Engineer: The target is a PqqD family protein from Sphingomonas.

Target sequence: MTDTLWQRTDKWVGTEVEDSFVMINLETGTYLTLNATANAVWDVLETPQTQDAVEAALLARFDVMPTDCTTAVTSLLAKMHDMKIAGPV

Starting binder sequence: HLSEDELFEIRFAKFERKQYKGLEQYRKKRGNMSDKTFRQHRRDLKETLRLLRLYFKGEADEETERKLRERNFLYHFKRKKGNQ

Computed backbone of the complex, before any changes:
Amino acid sequence: MTDTLWQRTDKWVGTEVEDSFVMINLETGTYLTLNATANAVWDVLETPQTQDAVEAALLARFDVMPTDCTTAVTSLLAKMHDMKIAGPV
Amino acid sequence: HLSEDELFEIRFAKFERKQYKGLEQYRKKRGNMSDKTFRQHRRDLKETLRLLRLYFKGEADEETERKLRERNFLYHFKRKKGNQ
Repeated sequence: MTDTLWQRTDKWVGTEVEDSFVMINLETGTYLTLNATANAVWDVLETPQTQDAVEAALLARFDVMPTDCTTAVTSLLAKMHDMKIAGPV
Repeated sequence: HLSEDELFEIRFAKFERKQYKGLEQYRKKRGNMSDKTFRQHRRDLKETLRLLRLYFKGEADEETERKLRERNFLYHFKRKKGNQ
């Protein structure tokens, strides 16, 4: 079975400032914040990971049912891909 | 003892340096970014940092506050107890 590997791109730089995790796109200057859930996904994707690995990392850290975790991670990866924050490698 | 304003400026300067360092590293990885393109990216980054500084100081206009809120992600999970 072939599992897609996801990894964050180098187009965005993110860091914590004043209790917010702020991301800036280096090509456009576009900015956004990540909540704790999205920040955890960003952290995990520093290295290539399957969606299952991302979900496992969130289940270990957050009080969330597995089916809700799968739904959220599917949506988050799709949004991160659309915004060029992360993608299949 | 530093004032809160002075402590903020130190923390924000560290944030700024990380962003500019990230842009330099991004240019190195691409290997073909022209000086003109690099200067445009740096100018865009400088403007964003100016707006974010105002935002964190409580001095941002309505447009800046709206843009920052619109980019929040929807899913909010609570951390497990003892994992803080």

Analyst: All structures and binding outcomes here are computer predictions, not measurements.

Engineer: What does Phe73Pro do? In binder helix 4, Phe73 touches the target's Leu34, Ala38, Leu76 and Lys79, and its backbone hydrogen-bonds to Asn35.

Analyst: Predicted binding is essentially unchanged, so the starting design remains the baseline. The binder shifts, placing the proline against target Leu32 and Met83, while binder Phe12, Leu49 and Arg71 pick up contacts. These gains may offset what is lost.

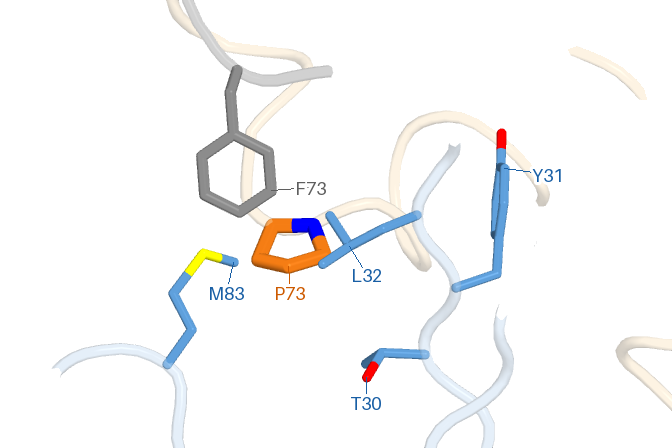
Phe73Pro near target Thr30, Tyr31, Leu32 and Met83, with the old binder overlaid on the new pose, the old side chain gray, the new one orange and target residues blue. Only one of the repeated predictions is pictured each time, with dashes for its possible hydrogen bonds; the description keeps to bonds found in a majority of the models.

Engineer: And His41Arg in helix 2? The histidine rests against target Glu27 and hydrogen-bonds to its backbone.

Analyst: Predicted binding is greatly reduced. Arginine still touches Glu27, but the hydrogen bond disappears, as does binder Arg30's salt bridge to that glutamate. A precisely placed hydrogen bond seems to matter more here than added positive charge.

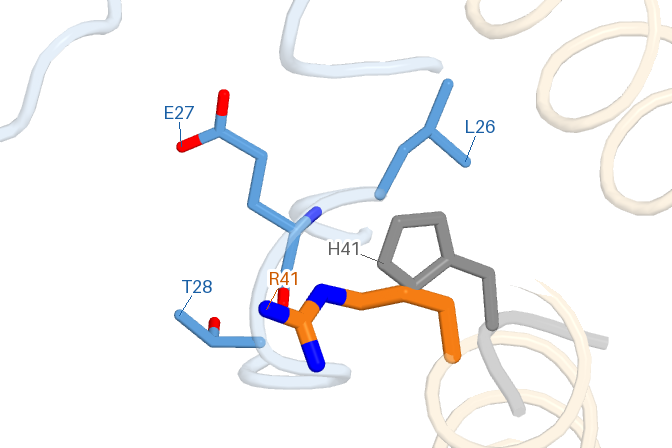
His41Arg beside target Leu26, Glu27 and Thr28.

Engineer: What about Lys80Tyr in helix 4? The lysine lies along target Ala60 to Asp63, hydrogen-bonding to the backbones of Leu59 and Arg61.

Analyst: This mutant is predicted to bind better and becomes the baseline. The pose shifts, leaving the tyrosine without a lasting contact. Binder Phe12 now meets target Val17, binder Leu49 meets target Ile24, and binder Arg71 pairs backbones with target Tyr31. Releasing the lysine's contacts may favor this arrangement, although Phe73Pro gains the same contacts without benefit, so they are not the whole explanation.

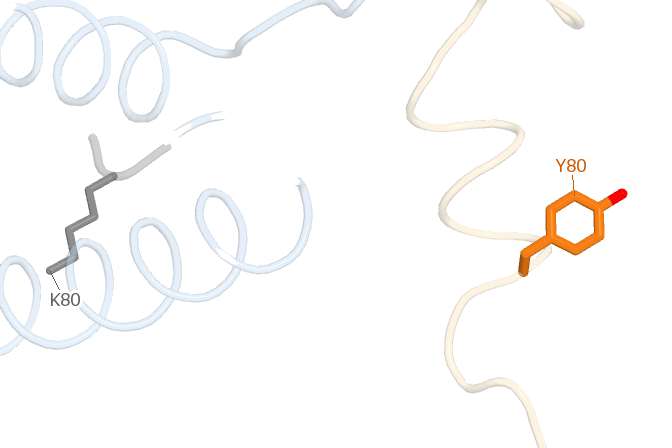
Lys80Tyr, with the old binder overlaid on the new pose and no target residue close enough to draw.

Engineer: How does Gln19Phe fare? In helix 1, the glutamine touches target Val13 and Ile24 and hydrogen-bonds to Val13's backbone.

Analyst: The modelled interface improves, and the baseline now carries Lys80Tyr + Gln19Phe. The ring keeps both neighbors and adds target Thr15. Covering this largely nonpolar strand surface probably outweighs the lost hydrogen bonds, both the glutamine's and one from binder Lys18 to target Gly14.

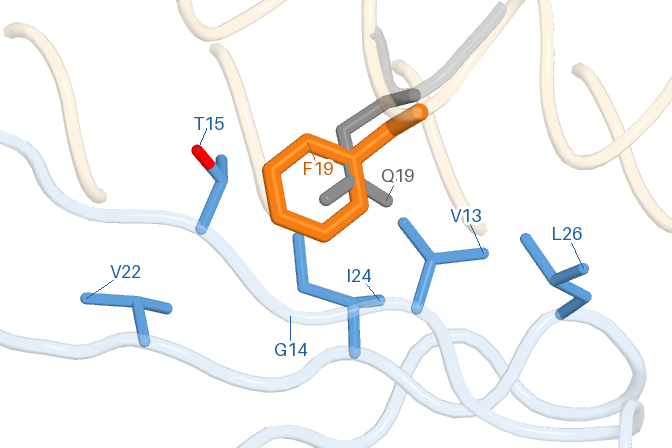
Gln19Phe among target Val13, Thr15, Val22 and Ile24.

Engineer: What happens with Phe77Met? In the current pose, this helix 4 ring leans on target Asp82 and Met83.

Analyst: The calculation disfavors it. Methionine makes no persistent contact with the target, though that loss alone may not explain the decline.

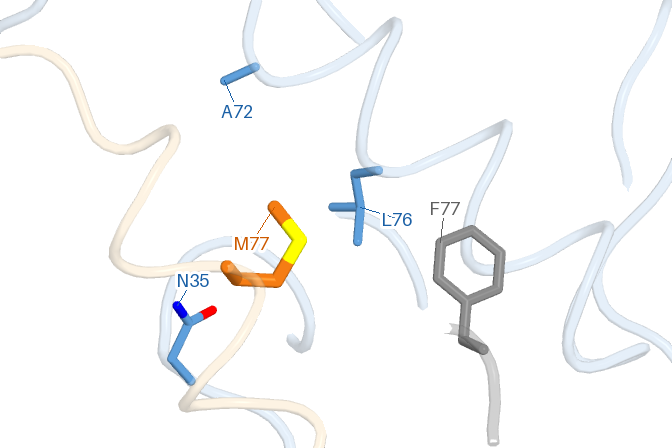
Phe77Met, with the old binder overlaid on the new pose and target Asn35, Ala72 and Leu76 shown.

Engineer: And Thr48Gln? This helix 2 threonine sits against target Ile24 and Tyr31 and hydrogen-bonds to the backbone of Gly29.

Analyst: The modelled interface deteriorates sharply. Glutamine touches the same residues but loses the hydrogen bond, and binder Arg71 and Phe73 lose their backbone pairing with target Tyr31. Threonine's short reach probably places its hydroxyl where a longer amide cannot substitute.

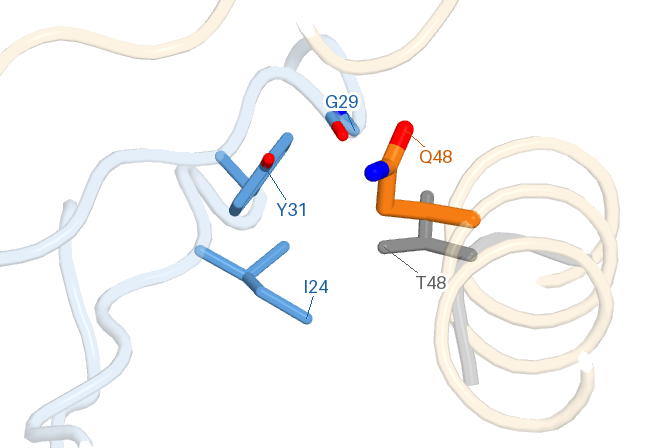
Thr48Gln next to target Ile24, Gly29 and Tyr31.

Engineer: What about Gln84Phe, at the binder's C-terminus? The glutamine has no stable partner on the target.

Analyst: Predicted binding stays about level, so the mutation is not kept. Phenylalanine reaches target Leu34, Lys79, Met80, Met83 and Ile85, with backbone hydrogen bonding to Asn35. The contacts do not explain the absence of a gain, though a flexible tail may hold them only loosely.

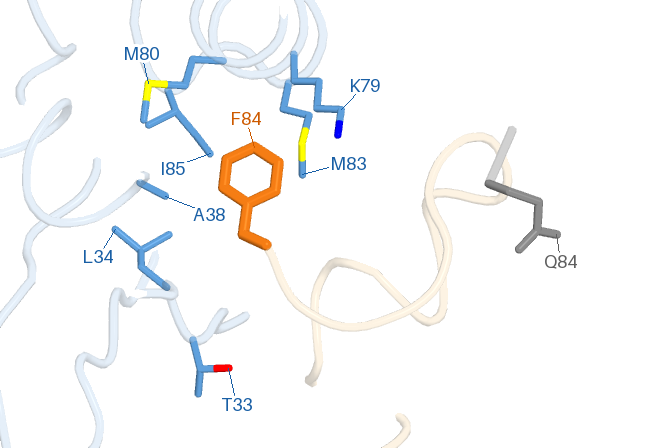
Gln84Phe near target Leu34, Lys79, Met80, Met83 and Ile85, with the old binder overlaid on the new pose.

Engineer: What does Phe12Leu do? That helix 1 ring rests on target Val17.

Analyst: It is predicted to diminish binding severely. The mutant has no reliable placement on the target, so its contacts cannot be read. Leucine is also hydrophobic, which suggests that the ring's size or shape matters, either for reaching Val17 or for supporting the binder's fold.

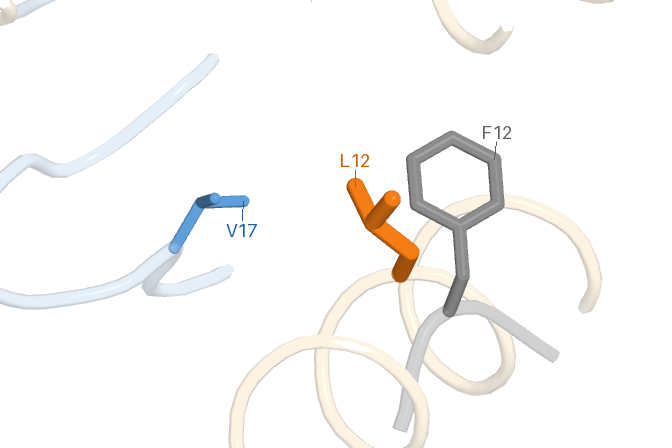
Phe12Leu with target Val17.

Engineer: How about Phe56Tyr in helix 2? The phenylalanine contacts target Val17, Glu18, Ser20 and Val22.

Analyst: The calculation shows no real preference, and the baseline keeps phenylalanine. Tyrosine retains those contacts and adds a hydrogen bond to target Ser20. That bond may only repay the cost of taking the hydroxyl out of water.

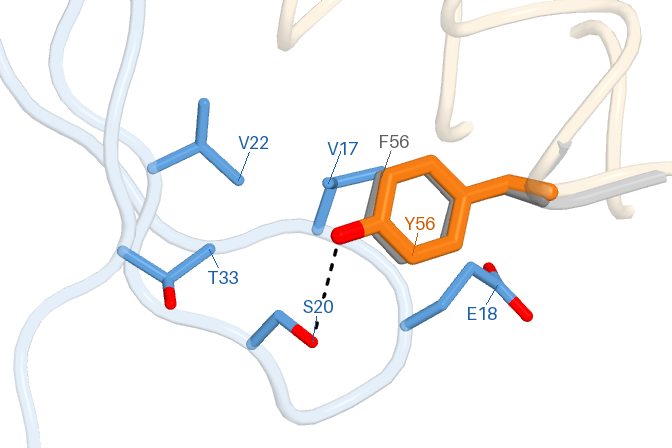
Phe56Tyr beside target Val17, Glu18, Ser20 and Val22.

Engineer: And Phe19His? The baseline's ring there covers target Val13, Thr15 and Ile24.

Analyst: Predicted binding is reduced. Histidine keeps Val13 and Ile24 but, like the original glutamine, misses Thr15. Both polar residues trail phenylalanine, suggesting that this patch suits a broad nonpolar face.

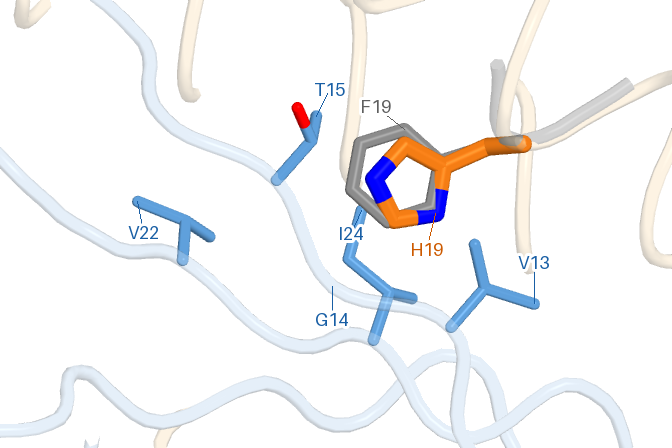
Phe19His among target Val13, Thr15, Val22 and Ile24.

Engineer: What happens with Phe73Ser? Binder Phe73 now lies against target Trp12, Thr30, Leu32 and Met83, and pairs backbones with Tyr31.

Analyst: There is little change in predicted binding, and the baseline stands. Serine only grazes target Tyr31 and Leu32, while binder Tyr75 picks up target Met83. The ring appears dispensable, perhaps because helix 4 can settle in other ways.

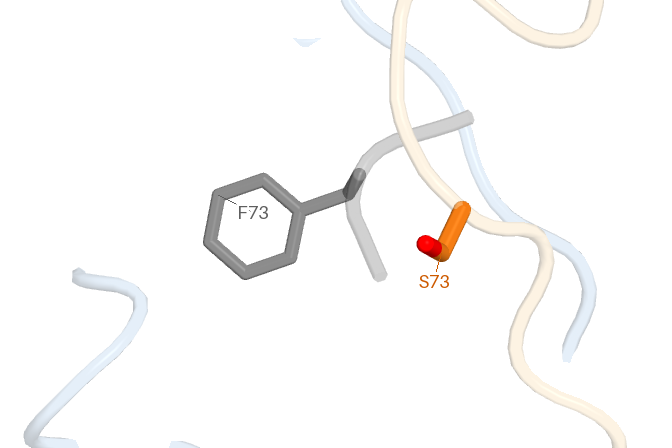
Phe73Ser, with the old binder overlaid on the new pose and no target residue near enough to show.

Engineer: What about Phe56Trp, again replacing the ring against target Val17, Glu18, Ser20 and Val22?

Analyst: That mutant is predicted to bind worse. Tryptophan keeps all but Ser20, and binder Phe12 loses target Val17. The larger ring probably crowds a site that the binder's Phe12 and Phe56 otherwise share.

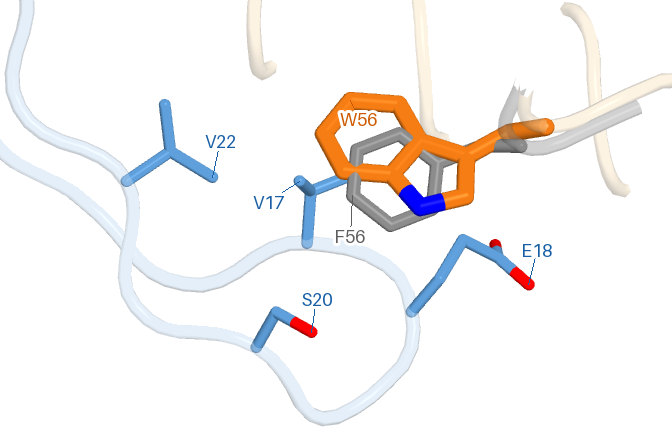
Phe56Trp beside target Val17, Glu18, Ser20 and Val22.

Engineer: And Phe73Leu, replacing the ring that touches target Trp12, Thr30, Leu32 and Met83?

Analyst: It is neither favored nor disfavored by the calculation, so it is not carried forward. Leucine gives up Thr30 but keeps the others, along with the backbone bond to target Tyr31. An aromatic side chain seems unnecessary here.

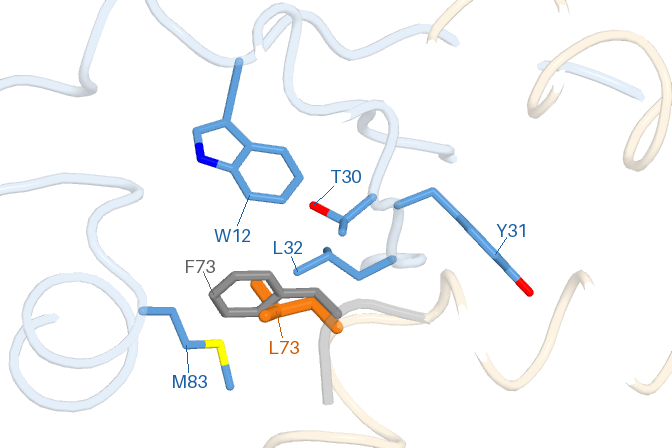
Phe73Leu with target Trp12, Thr30, Tyr31, Leu32 and Met83.

Engineer: How does Phe56Arg fare? The ring's neighbors on the target are Val17, Ser20, Val22 and the acidic Glu18.

Analyst: The calculation strongly disfavors it. Arginine forms a salt bridge with Glu18 but abandons the other contacts. Binder Arg11 loses its own bridge to that glutamate, and binder Phe8 and Phe12 come off target Glu18 and Val17, respectively. The likely net effect is to swap one salt bridge for another while uncovering nonpolar surface.

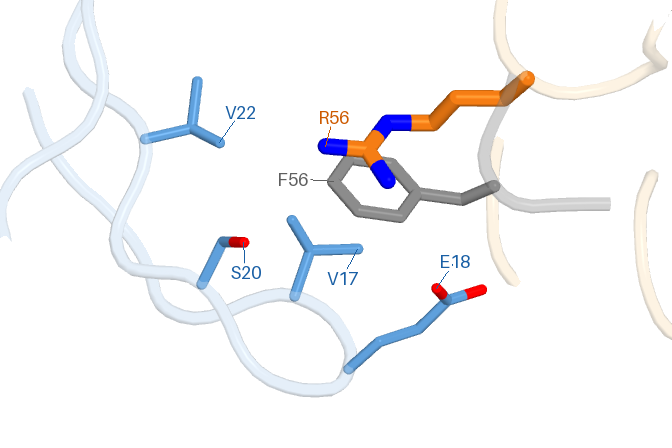
Phe56Arg beside target Val17, Glu18, Ser20 and Val22.

Engineer: What does Phe73Ala do? It leaves a methyl group in place of the side chain against target Trp12, Thr30, Leu32 and Met83.

Analyst: Predicted binding is about the same, leaving the baseline in place. Alanine touches target Leu32 and keeps the backbone bond to Tyr31, while binder Lys81 gains a salt bridge to target Asp82. Taken with proline, serine and leucine, this suggests that the side chain contributes little overall.

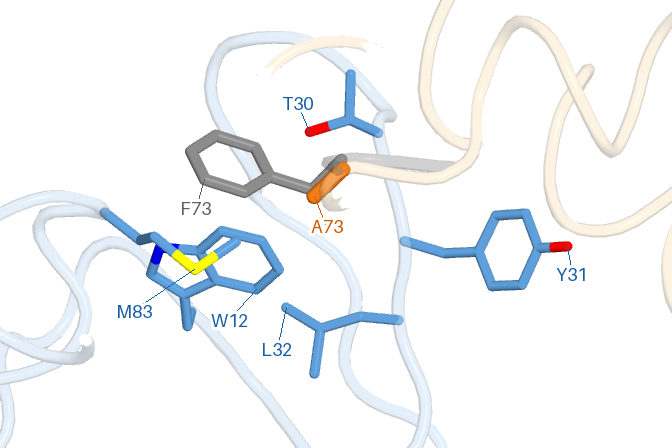
Phe73Ala with target Trp12, Thr30, Tyr31, Leu32 and Met83.

Engineer: And Phe77Val, where the ring meets target Asp82 and Met83?

Analyst: The modelled interface is about as good as before, and the baseline stays. Valine has no consistent target contact, while binder His41 gains one with target Leu26. Since valine and methionine both lose the ring's contacts, that loss does not explain why only methionine is disfavored.

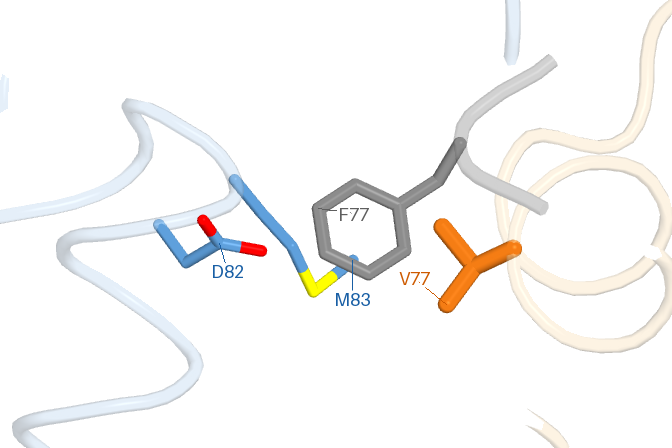
Phe77Val with target Asp82 and Met83.

Engineer: What about Leu45Asn? This helix 2 leucine sits against target Ile24.

Analyst: Predicted binding falls steeply. Asparagine leaves Ile24 for target Leu26, touching it and hydrogen-bonding to its backbone. The new bond apparently cannot replace hydrophobic cover on Ile24, around which binder Phe19, Thr48 and Leu49 also gather.

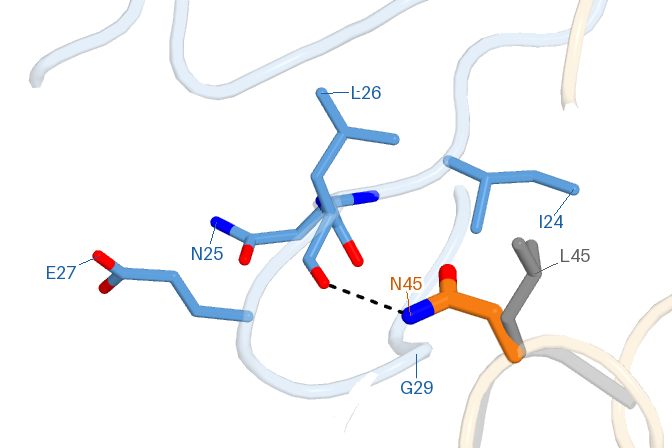
Leu45Asn near target Ile24, Asn25, Leu26, Glu27 and Gly29.

Engineer: And Leu52Tyr, further along helix 2? In the baseline, the leucine touches target Tyr31.

Analyst: This mutant is predicted to bind far worse. No dependable bound arrangement emerges, so contacts offer no explanation. Plausibly the long, rigid ring and its hydroxyl do not fit the space that leucine occupies.

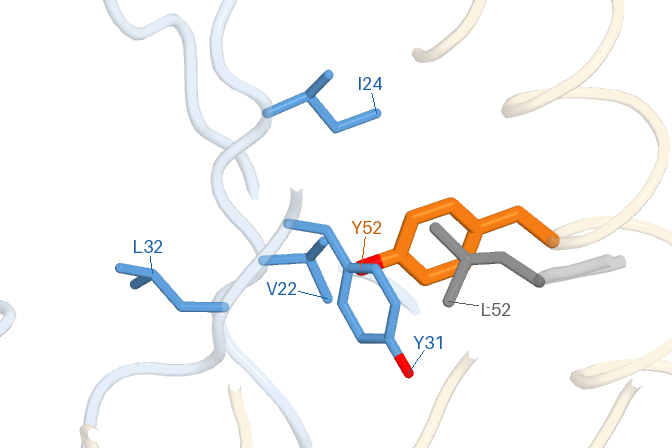
Leu52Tyr with target Val22, Ile24, Tyr31 and Leu32.

Engineer: Which design comes out best overall?

Analyst: The one carrying Lys80Tyr + Gln19Phe. It is predicted to bind far better than the starting design, and its interface is modelled with confidence.

Its sequence: HLSEDELFEIRFAKFERKFYKGLEQYRKKRGNMSDKTFRQHRRDLKETLRLLRLYFKGEADEETERKLRERNFLYHFKRYKGNQ

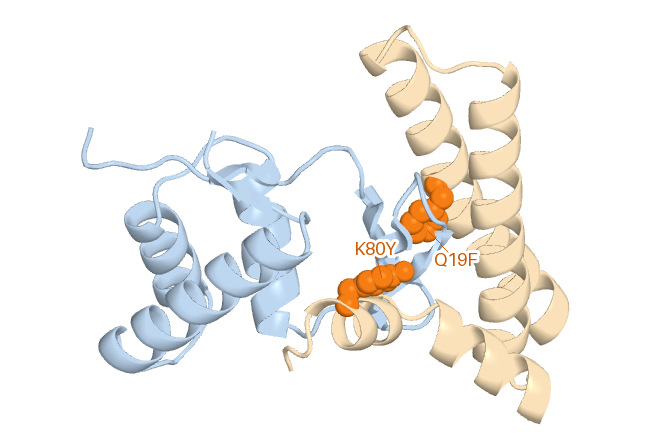
The whole final complex, with the target pale blue, the binder pale orange and the side chains from Lys80Tyr + Gln19Phe as orange spheres.

Engineer: So what does this target want from a binder?

Analyst: The predictions favor closely fitted nonpolar side chains from helices 1 and 2 over the target's strands, around Val13, Val17, Val22, Ile24 and Tyr31. On the binder, that means phenylalanine at 12 and 19, leucine at 45 and 52, and phenylalanine or tyrosine at 56. They also favor keeping binder His41 and Thr48, which hydrogen-bond to the target backbone at Glu27 and Gly29.

Helix 4 is more forgiving. Position 73 accepts every replacement tried, 77 accepts valine but not methionine, and tyrosine is favored over lysine at 80 despite making no lasting contact.

The calculations argue against histidine or glutamine at 19, asparagine at 45, a smaller side chain at 12, extra bulk at 52, tryptophan or arginine at 56, and longer polar residues at 41 and 48. A new hydrogen bond or salt bridge brings no predicted benefit here when it costs the existing nonpolar fit.